A helical minibinder against a Verrucomicrobiota glycoprotease

The binder covered a patch near the C-terminal end of its target, a glycoprotease from Verrucomicrobiota, taken here as a sequence that may be only one domain of the protein. The patch ran from a loop, across a short strand, to the last helix, and it mixed hydrophobic side chains with charged ones and with accessible backbone. All structures and changes in binding were predicted by computation, and none was confirmed by measurement.

Target sequence: MPNHPIGVIFDWDGVIIDSHNQHELSWQRLAKEYNKDLPNNFFKETFGMRNESIIPKFFNNWIDTNNNKEVKILADRKEEIYRQIITQNGITPLEGVKELLASLKSQNIRCSIGSSTPIKNIETVINIIGLSDYFDAITAAEDVSNGKPDPEVFLKASKKIGIAPENCIVFEDAHVGIQAAIAAGMKVVAVATTHGIDQLSKAHLAVESLEKIKVEGLYKLFKA

Starting binder, 63 residues: MTPEEIRQELLREAQSRVAELKWDIKYIQIFGDEDDPKDRRELASFKRRLAAYEALEAILEAL

Modelled complex:
Amino acid sequence: MPNHPIGVIFDWDGVIIDSHNQHELSWQRLAKEYNKDLPNNFFKETFGMRNESIIPKFFNNWIDTNNNKEVKILADRKEEIYRQIITQNGITPLEGVKELLASLKSQNIRCSIGSSTPIKNIETVINIIGLSDYFDAITAAEDVSNGKPDPEVFLKASKKIGIAPENCIVFEDAHVGIQAAIAAGMKVVAVATTHGIDQLSKAHLAVESLEKIKVEGLYKLFKA
Amino acid sequence: MTPEEIRQELLREAQSRVAELKWDIKYIQIFGDEDDPKDRRELASFKRRLAAYEALEAILEAL
């Protein structure tokens, strides 16, 4: 084991949880509230995009997308519906998440979240799944000026747990998140939740599931 | 399927297998036990299959 402390930073969606279906349902319910139809191929074309990109691109006929107040109202309502769906139906963490977090905690390894997700969404889910005690810090959408692939979110996440970027490991499932981690000077383990494992070649390690991660082996990512 | 459609499908599958085997090798190098005969056999198997699929990929690319 190296003598220096390491830190672990988790992306949220696609790593801790998979709420793809709940996001799709939230857009469908929003469309019903506005008495509108979602554009053709909406879910395929918006996969992995942020509301700030989706709304101006696809919702010009719903609201005035040049009006920041109207955009915010729509975005906030969509996320409110998402939280209602989660609260009503529940959600469970992805396979291996609880076991990995417990192992990291037992070894006193500092853990934080670095996500493009609004803080209210993270707080809603983390309380329902009972994992709030496993994370030492949260960096959410509201904490950054620049989204992935900009490294800001991961740099802030590492700072909050007091671990230098070169001693941090990021768990990510998205190409822009892998890019952000590398730009932050961190090691990145990709999880094949969103993309096939054959599409994750830029990561330092790729696995099909967090079930395959053993904490002792993570130190070997720093021995190259 | 046309012959070109068949070639493209096989090429995609070969590329996928190459990438998966590279990750299988990396995984066992990180988490495996070099003293465990099972891990040694698995690593050797992955390396043989990787070489085979890399050769197949090259053949399919050349067509």

The binder met the target with its first helix. Ser16 and Ala19 lay against the target's Asp198, and Glu20 against its Ile197. In the middle, Trp23 spread over target residues Ile197, Ser201, His204, Leu205 and Ala206, while Tyr27 rested on Val207 and Lys212. The binder's Ile30 and Phe31 reached from Leu205 toward the last helix. Throughout, residues numbered 197 and above belong to the target and the rest to the binder. Each step was made on the best design so far, called the reference, and compared with it.

The first step was F31Y, with which the binder appeared to bind the modelled target more tightly. Phe31 had touched Leu205, Ile213, Lys214 and Gly217. Tyrosine gave up Leu205, kept the others and formed a hydrogen bond to the backbone of Lys214. Elsewhere, Trp23 gained Leu200 and Ala203, while Glu20 left Ile197 and came close to the like charge of Asp198. The added hydroxyl probably helped by giving the ring a polar anchor. This variant became the reference.

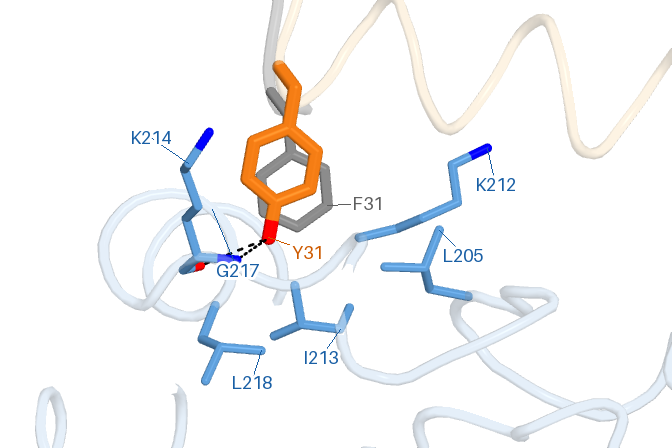
F31Y beside target residues Leu205, Ile213, Lys214 and Gly217, with the old side chain in gray, the new one in orange and the target's residues in blue. Dashes in these pictures mark polar contacts in a single prediction; the text goes by what most predictions agree on, which may be fewer bonds.

In simulations of the complex, the Y27E variant was predicted to bind far less favorably than the reference. Tyr27 had covered Val207 and Lys212 and hydrogen-bonded to the backbone of that lysine. With glutamate, no reliable placement of the binder emerged. An acid might seem a natural partner for lysine, but a lysine also offers a long hydrocarbon stem, and a broad ring lying on that stem and on the valine was probably worth more. Tyr27 stayed.

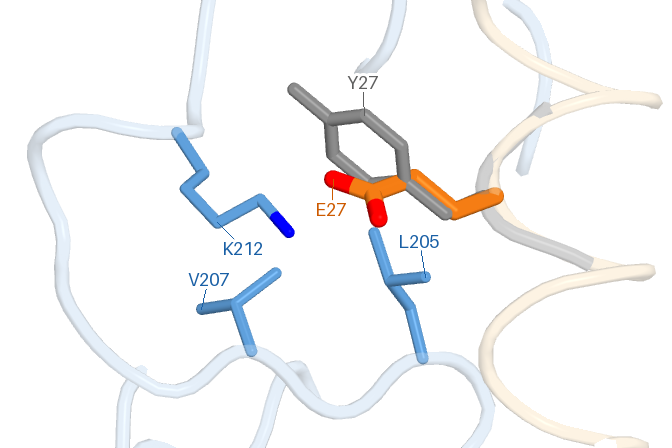
Y27E laid onto the earlier design's pose, near target residues Leu205, Val207 and Lys212.

Against the reference, A19I with I30L was predicted to leave a much poorer binder. Ala19 had touched Asp198, and Ile30 had lain on Leu205, Gly217 and Lys220, with its backbone hydrogen-bonded to Lys220. The variant had no dependable binding pose. One replacement added bulk and the other moved a branch point, but this step could not tell their effects apart, and the pair was dropped.

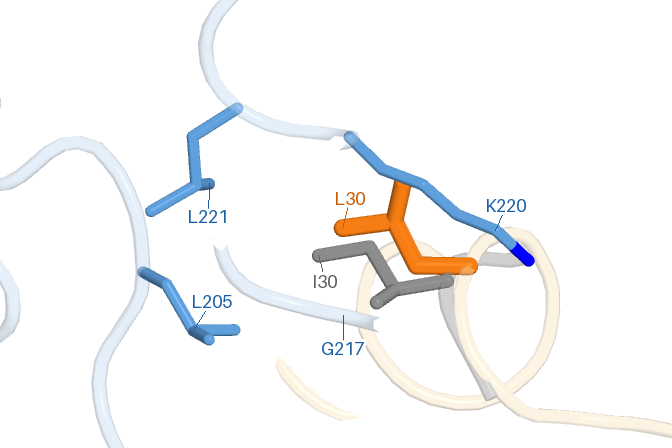
I30L laid onto the earlier design's pose, among target residues Leu205, Gly217, Lys220 and Leu221.

With K26L, the binder was predicted to hold the target far less tightly. Lys26 had only grazed His204 and Leu205, yet with leucine there the position of the whole binder became uncertain. Such light contacts did not explain so large a loss. Lysine was retained.

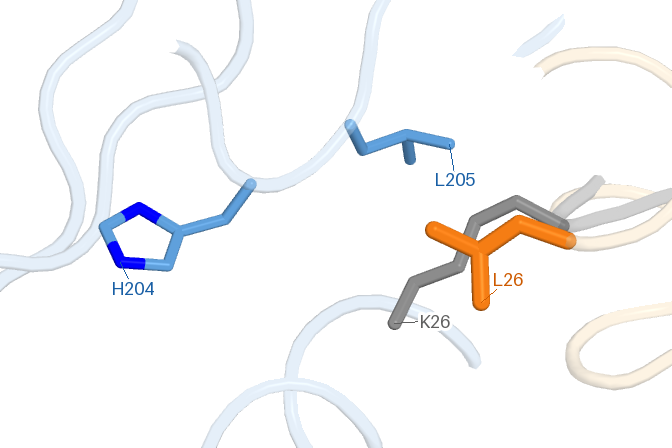
K26L laid onto the earlier design's pose, next to target residues His204 and Leu205.

The next step combined A19I, E20K and Y31F, and this variant was computed to bind more favorably than the reference. Ile19 touched Asp198, as alanine had. Where Glu20 had held a negative charge near Asp198, Lys20 lay against both that residue and Ile197. Phe31 lost the hydrogen bond to Lys214 and recovered Leu205, and Lys26 gained a hydrogen bond to the backbone of His204. Relief of charge repulsion was a plausible cause, particularly as Y31F undid an earlier gain, but no replacement was tested alone here. All three were carried forward.

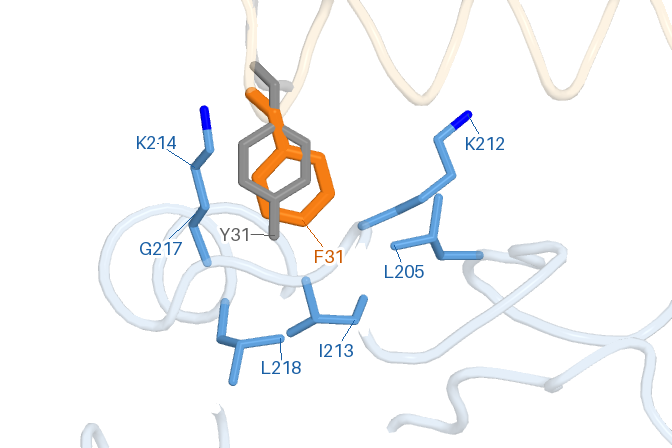
Y31F beside target residues Leu205, Ile213, Lys214 and Gly217.

W23F together with F31W was predicted to make a better binder than the reference. Phe23 lost the tryptophan's hydrogen bond to the Ile197 backbone and its contact with His204, but still covered Ile197, Leu200, Ser201, Leu205 and Ala206. Trp31 kept the partners of Phe31 and added a hydrogen bond to the Lys214 backbone. With its broad face and ring NH, it thus combined what phenylalanine and tyrosine had offered separately. Ile19 also reached Ser201, and Ile30 shifted from Leu205 toward Lys220 and Leu221. The credit could not be divided, and both replacements entered the reference.

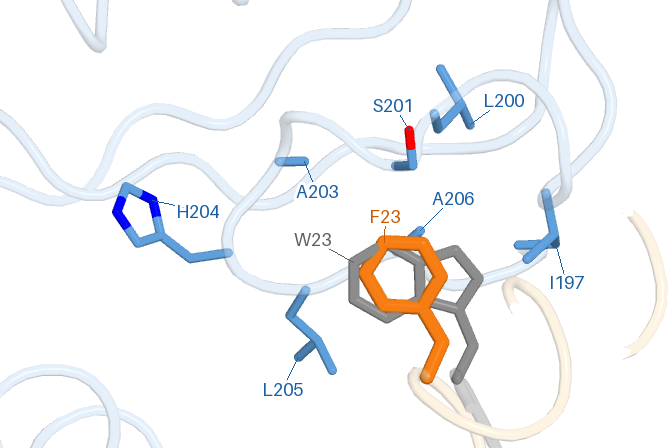
W23F against target residues Ile197, Leu200, Ser201, Leu205 and Ala206.

With I19T and Y27N, the binder appeared in the model to bind less tightly. Thr19 kept the contacts of isoleucine with Asp198 and Ser201. Asn27 found a hydrogen bond to the Ala206 backbone but lost everything tyrosine had done at Val207 and Lys212. Lys20 also came away from Ile197 and Asp198, and Ile30 traded Leu221 for Leu205. Loss of the ring was the likelier cause, in keeping with Y27E, although threonine may have contributed. Neither was kept.

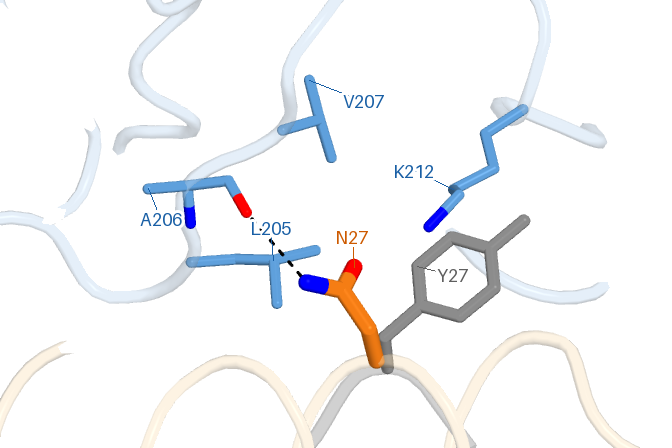
Y27N near target residues Ala206, Val207 and Lys212.

I30L was then made alone, and in simulations the variant was predicted to bind less favorably than the reference. Leu30 kept Lys220, Leu221 and the backbone hydrogen bond, but exchanged Gly217 for Leu205, while Trp31 gained Leu218. Glycine has no side chain, so it leaves a shallow hollow on a helix. Isoleucine, which branches close to its own backbone, may have fitted that hollow better than its isomer did. Ile30 remained.

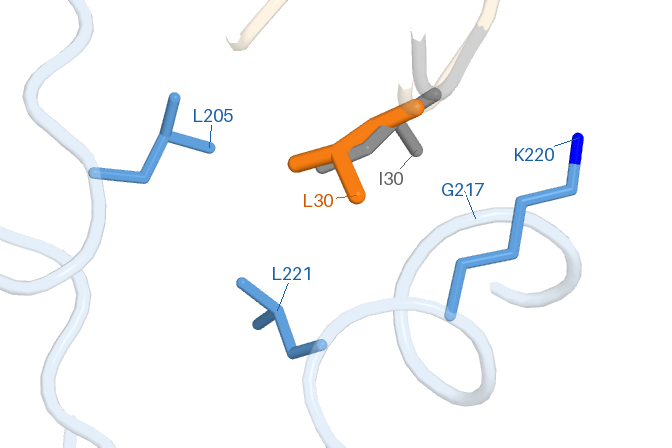
I30L among target residues Leu205, Gly217, Lys220 and Leu221.

Against the reference, I30M was predicted to give a poorer binder. Methionine touched Leu205 and Leu221 and preserved the backbone hydrogen bond to Lys220, but it no longer rested on Gly217 or Lys220. Trp31 again picked up Leu218. Two hydrophobic replacements had now both left the glycine, which suggested that shape mattered here as well as hydrophobicity. The reference was unchanged.

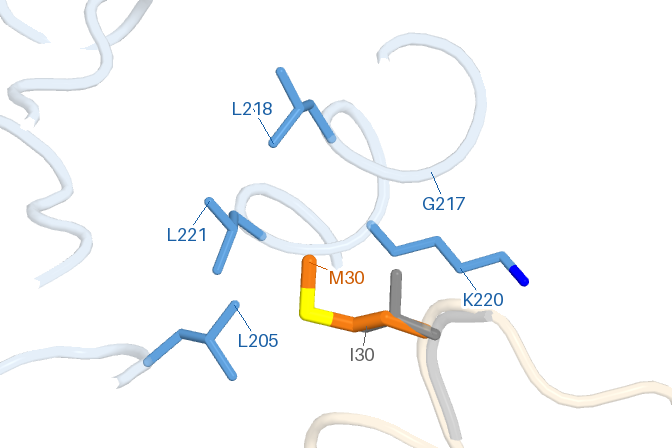
I30M among target residues Leu205, Gly217, Lys220 and Leu221.

With F23L, the binder was expected to bind far less tightly. Phe23 had bridged the loop at Ile197, Leu200 and Ser201 and the strand at Leu205 and Ala206. The leucine variant could not be placed on the target with any certainty. Leucine is hydrophobic but short and forked, and it probably could not span this surface as a flat ring did. Phenylalanine stayed.

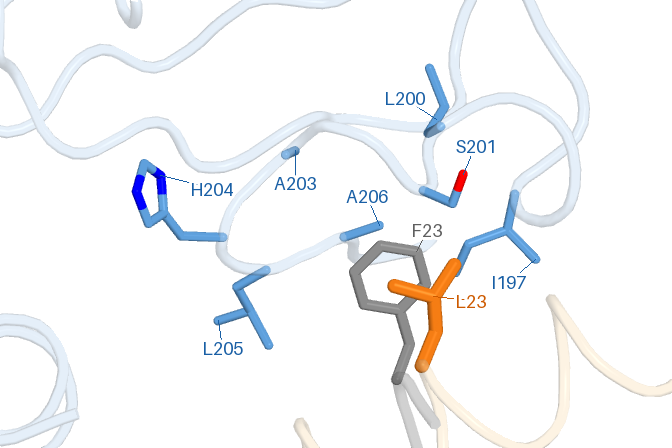
F23L against target residues Ile197, Leu200, Ser201, Leu205 and Ala206.

The variant carrying S16D, I19L and Y27V was computed to bind much less favorably than the reference. Ser16 had hydrogen-bonded to Asp198, Ile19 had touched Asp198 and Ser201, and Tyr27 had covered Val207 and Lys212. No trustworthy pose remained. Aspartate at 16 would set acid against acid, and valine at 27 would lack both the reach and the hydroxyl of tyrosine. Either could have been costly, and the part played by Leu19 was unknown. All three were discarded.

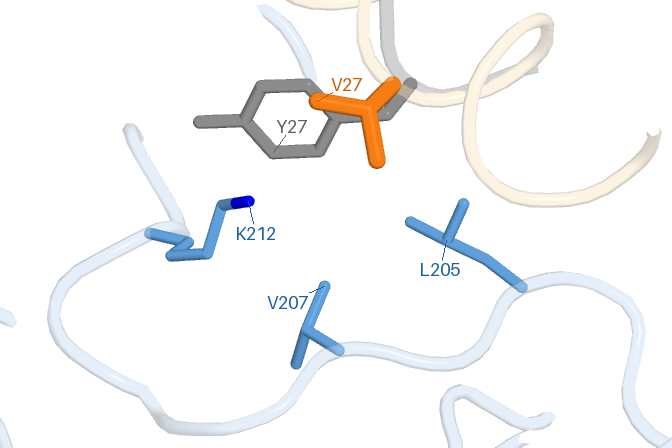
Y27V laid onto the earlier design's pose, near target residues Leu205, Val207 and Lys212.

S16N, I30Q and W31Y together were predicted to leave a far poorer binder than the reference. They altered both ends of the interface, Ser16 at Asp198 and the Ile30 and Trp31 pair around Gly217, and the model settled on no clear arrangement. Tyrosine had served at 31 in an earlier design, so suspicion fell more on polar glutamine in a largely hydrophobic spot, but the step isolated nothing. None was adopted.

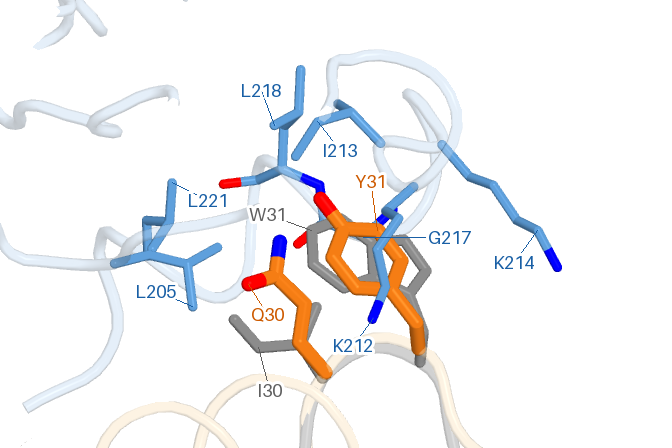
W31Y and I30Q laid onto the earlier design's pose, near target residues Leu205, Lys214, Gly217 and Leu221.

With I19A, F23M and W31F, the modelled binder appeared to bind less tightly. Ala19 kept Asp198 but lost Ser201. Met23 held the contacts of phenylalanine except Leu200, and Phe31 lost Leu205 and the hydrogen bond to Lys214. Lys20 also left Asp198, and Ile30 moved from Leu221 to Leu205. The loss may have been the sum of thinner packing all along the helix. The reference stood.

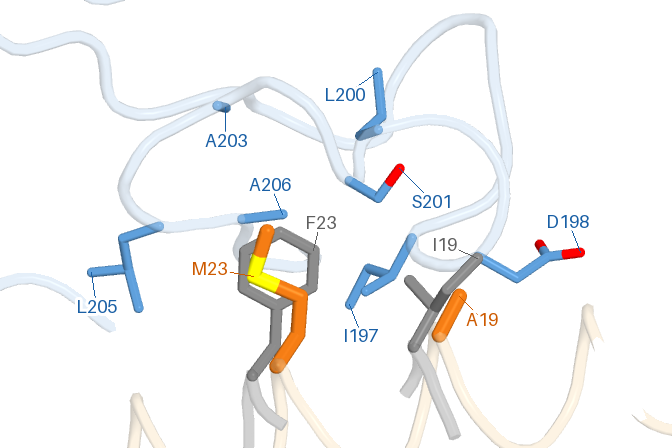
F23M and I19A beside target residues Ile197, Asp198, Leu200, Ser201 and Leu205.

In simulations, the variant with I19R, F23Q and I30T was predicted to bind far less favorably than the reference. It yielded no credible pose, so there were no new contacts to examine. Arginine could in principle pair with Asp198, but the step also put polar side chains where Phe23 had covered Ile197 and Leu205 and where Ile30 had met Gly217 and Leu221. Losing so much hydrophobic surface probably outweighed any attraction. These replacements were set aside.

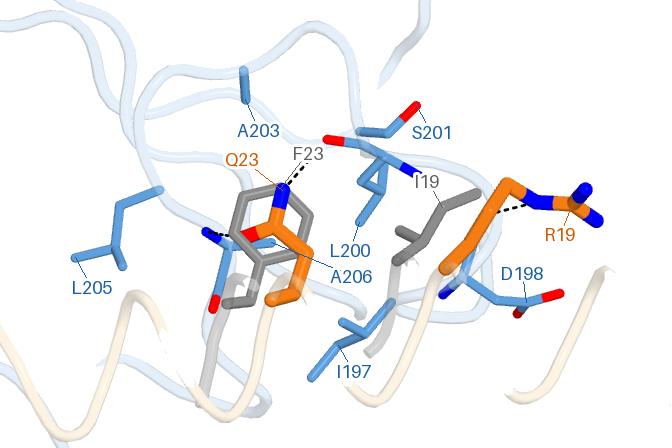
F23Q and I19R laid onto the earlier design's pose, beside target residues Ile197, Asp198, Ser201 and Leu205.

Against the reference, F23H, Q29E and R49Q were predicted to produce a poorer binder. His23 kept Ile197, Leu205 and Ala206 and hydrogen-bonded to the backbone of Leu200 and Ala206, but no longer packed against Leu200 or Ser201. Lys20 lost Ile197 and Asp198. Position 29 only brushed Lys220 before and after, and position 49, on the second helix, had no lasting contact either way. Histidine was therefore the likeliest cause, since burying a polar ring costs interactions with water, although the added negative charge overall could also have mattered. The variant was not kept.

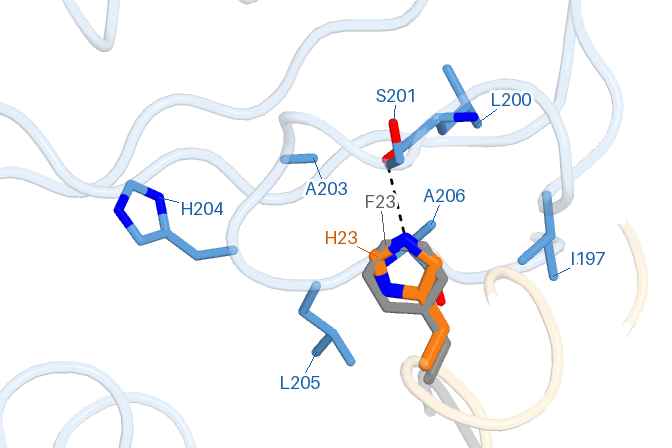
F23H against target residues Ile197, Leu200, Ser201, Leu205 and Ala206.

The best design overall was the reference from the sixth step, which differed from the start by A19I, E20K, W23F and F31W. It was predicted to bind far better than the starting binder, and its interface was modelled with confidence.

Final binder: MTPEEIRQELLREAQSRVIKLKFDIKYIQIWGDEDDPKDRRELASFKRRLAAYEALEAILEAL

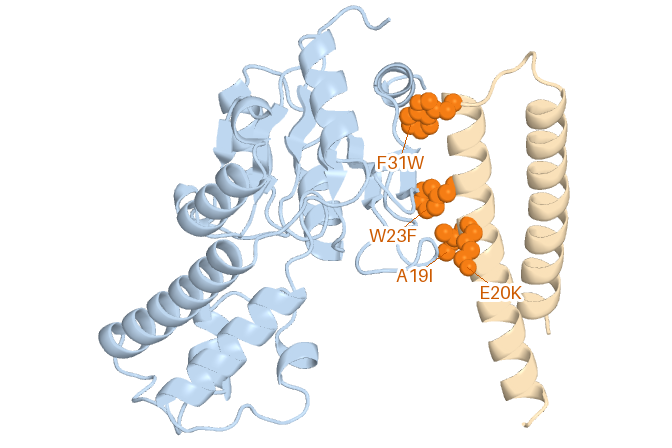
The whole final complex, with the target in pale blue, the binder in pale orange and the side chains that differ from the start as orange spheres.

For this target, the predictions favored one helix face carried by binder positions 23, 27, 30 and 31. They favored phenylalanine at 23 across the target's Ile197, Leu200 and Leu205, tyrosine at 27 on Val207 and Lys212, isoleucine at 30 over Gly217, and tryptophan at 31, which joined broad packing to a hydrogen bond with the Lys214 backbone. Lysine was preferred to leucine at 26, beside His204. Around the target's Asp198, the best design had a small hydrogen-bonding serine at 16, isoleucine at 19 and lysine at 20, although these, like Phe23 and Trp31 against their predecessors, were judged only in combinations. The predictions argued against acids near Asp198, against non-aromatic or more polar side chains at 23 and 27, and against even conservative replacement of Ile30. New hydrogen bonds tended not to make up for lost packing.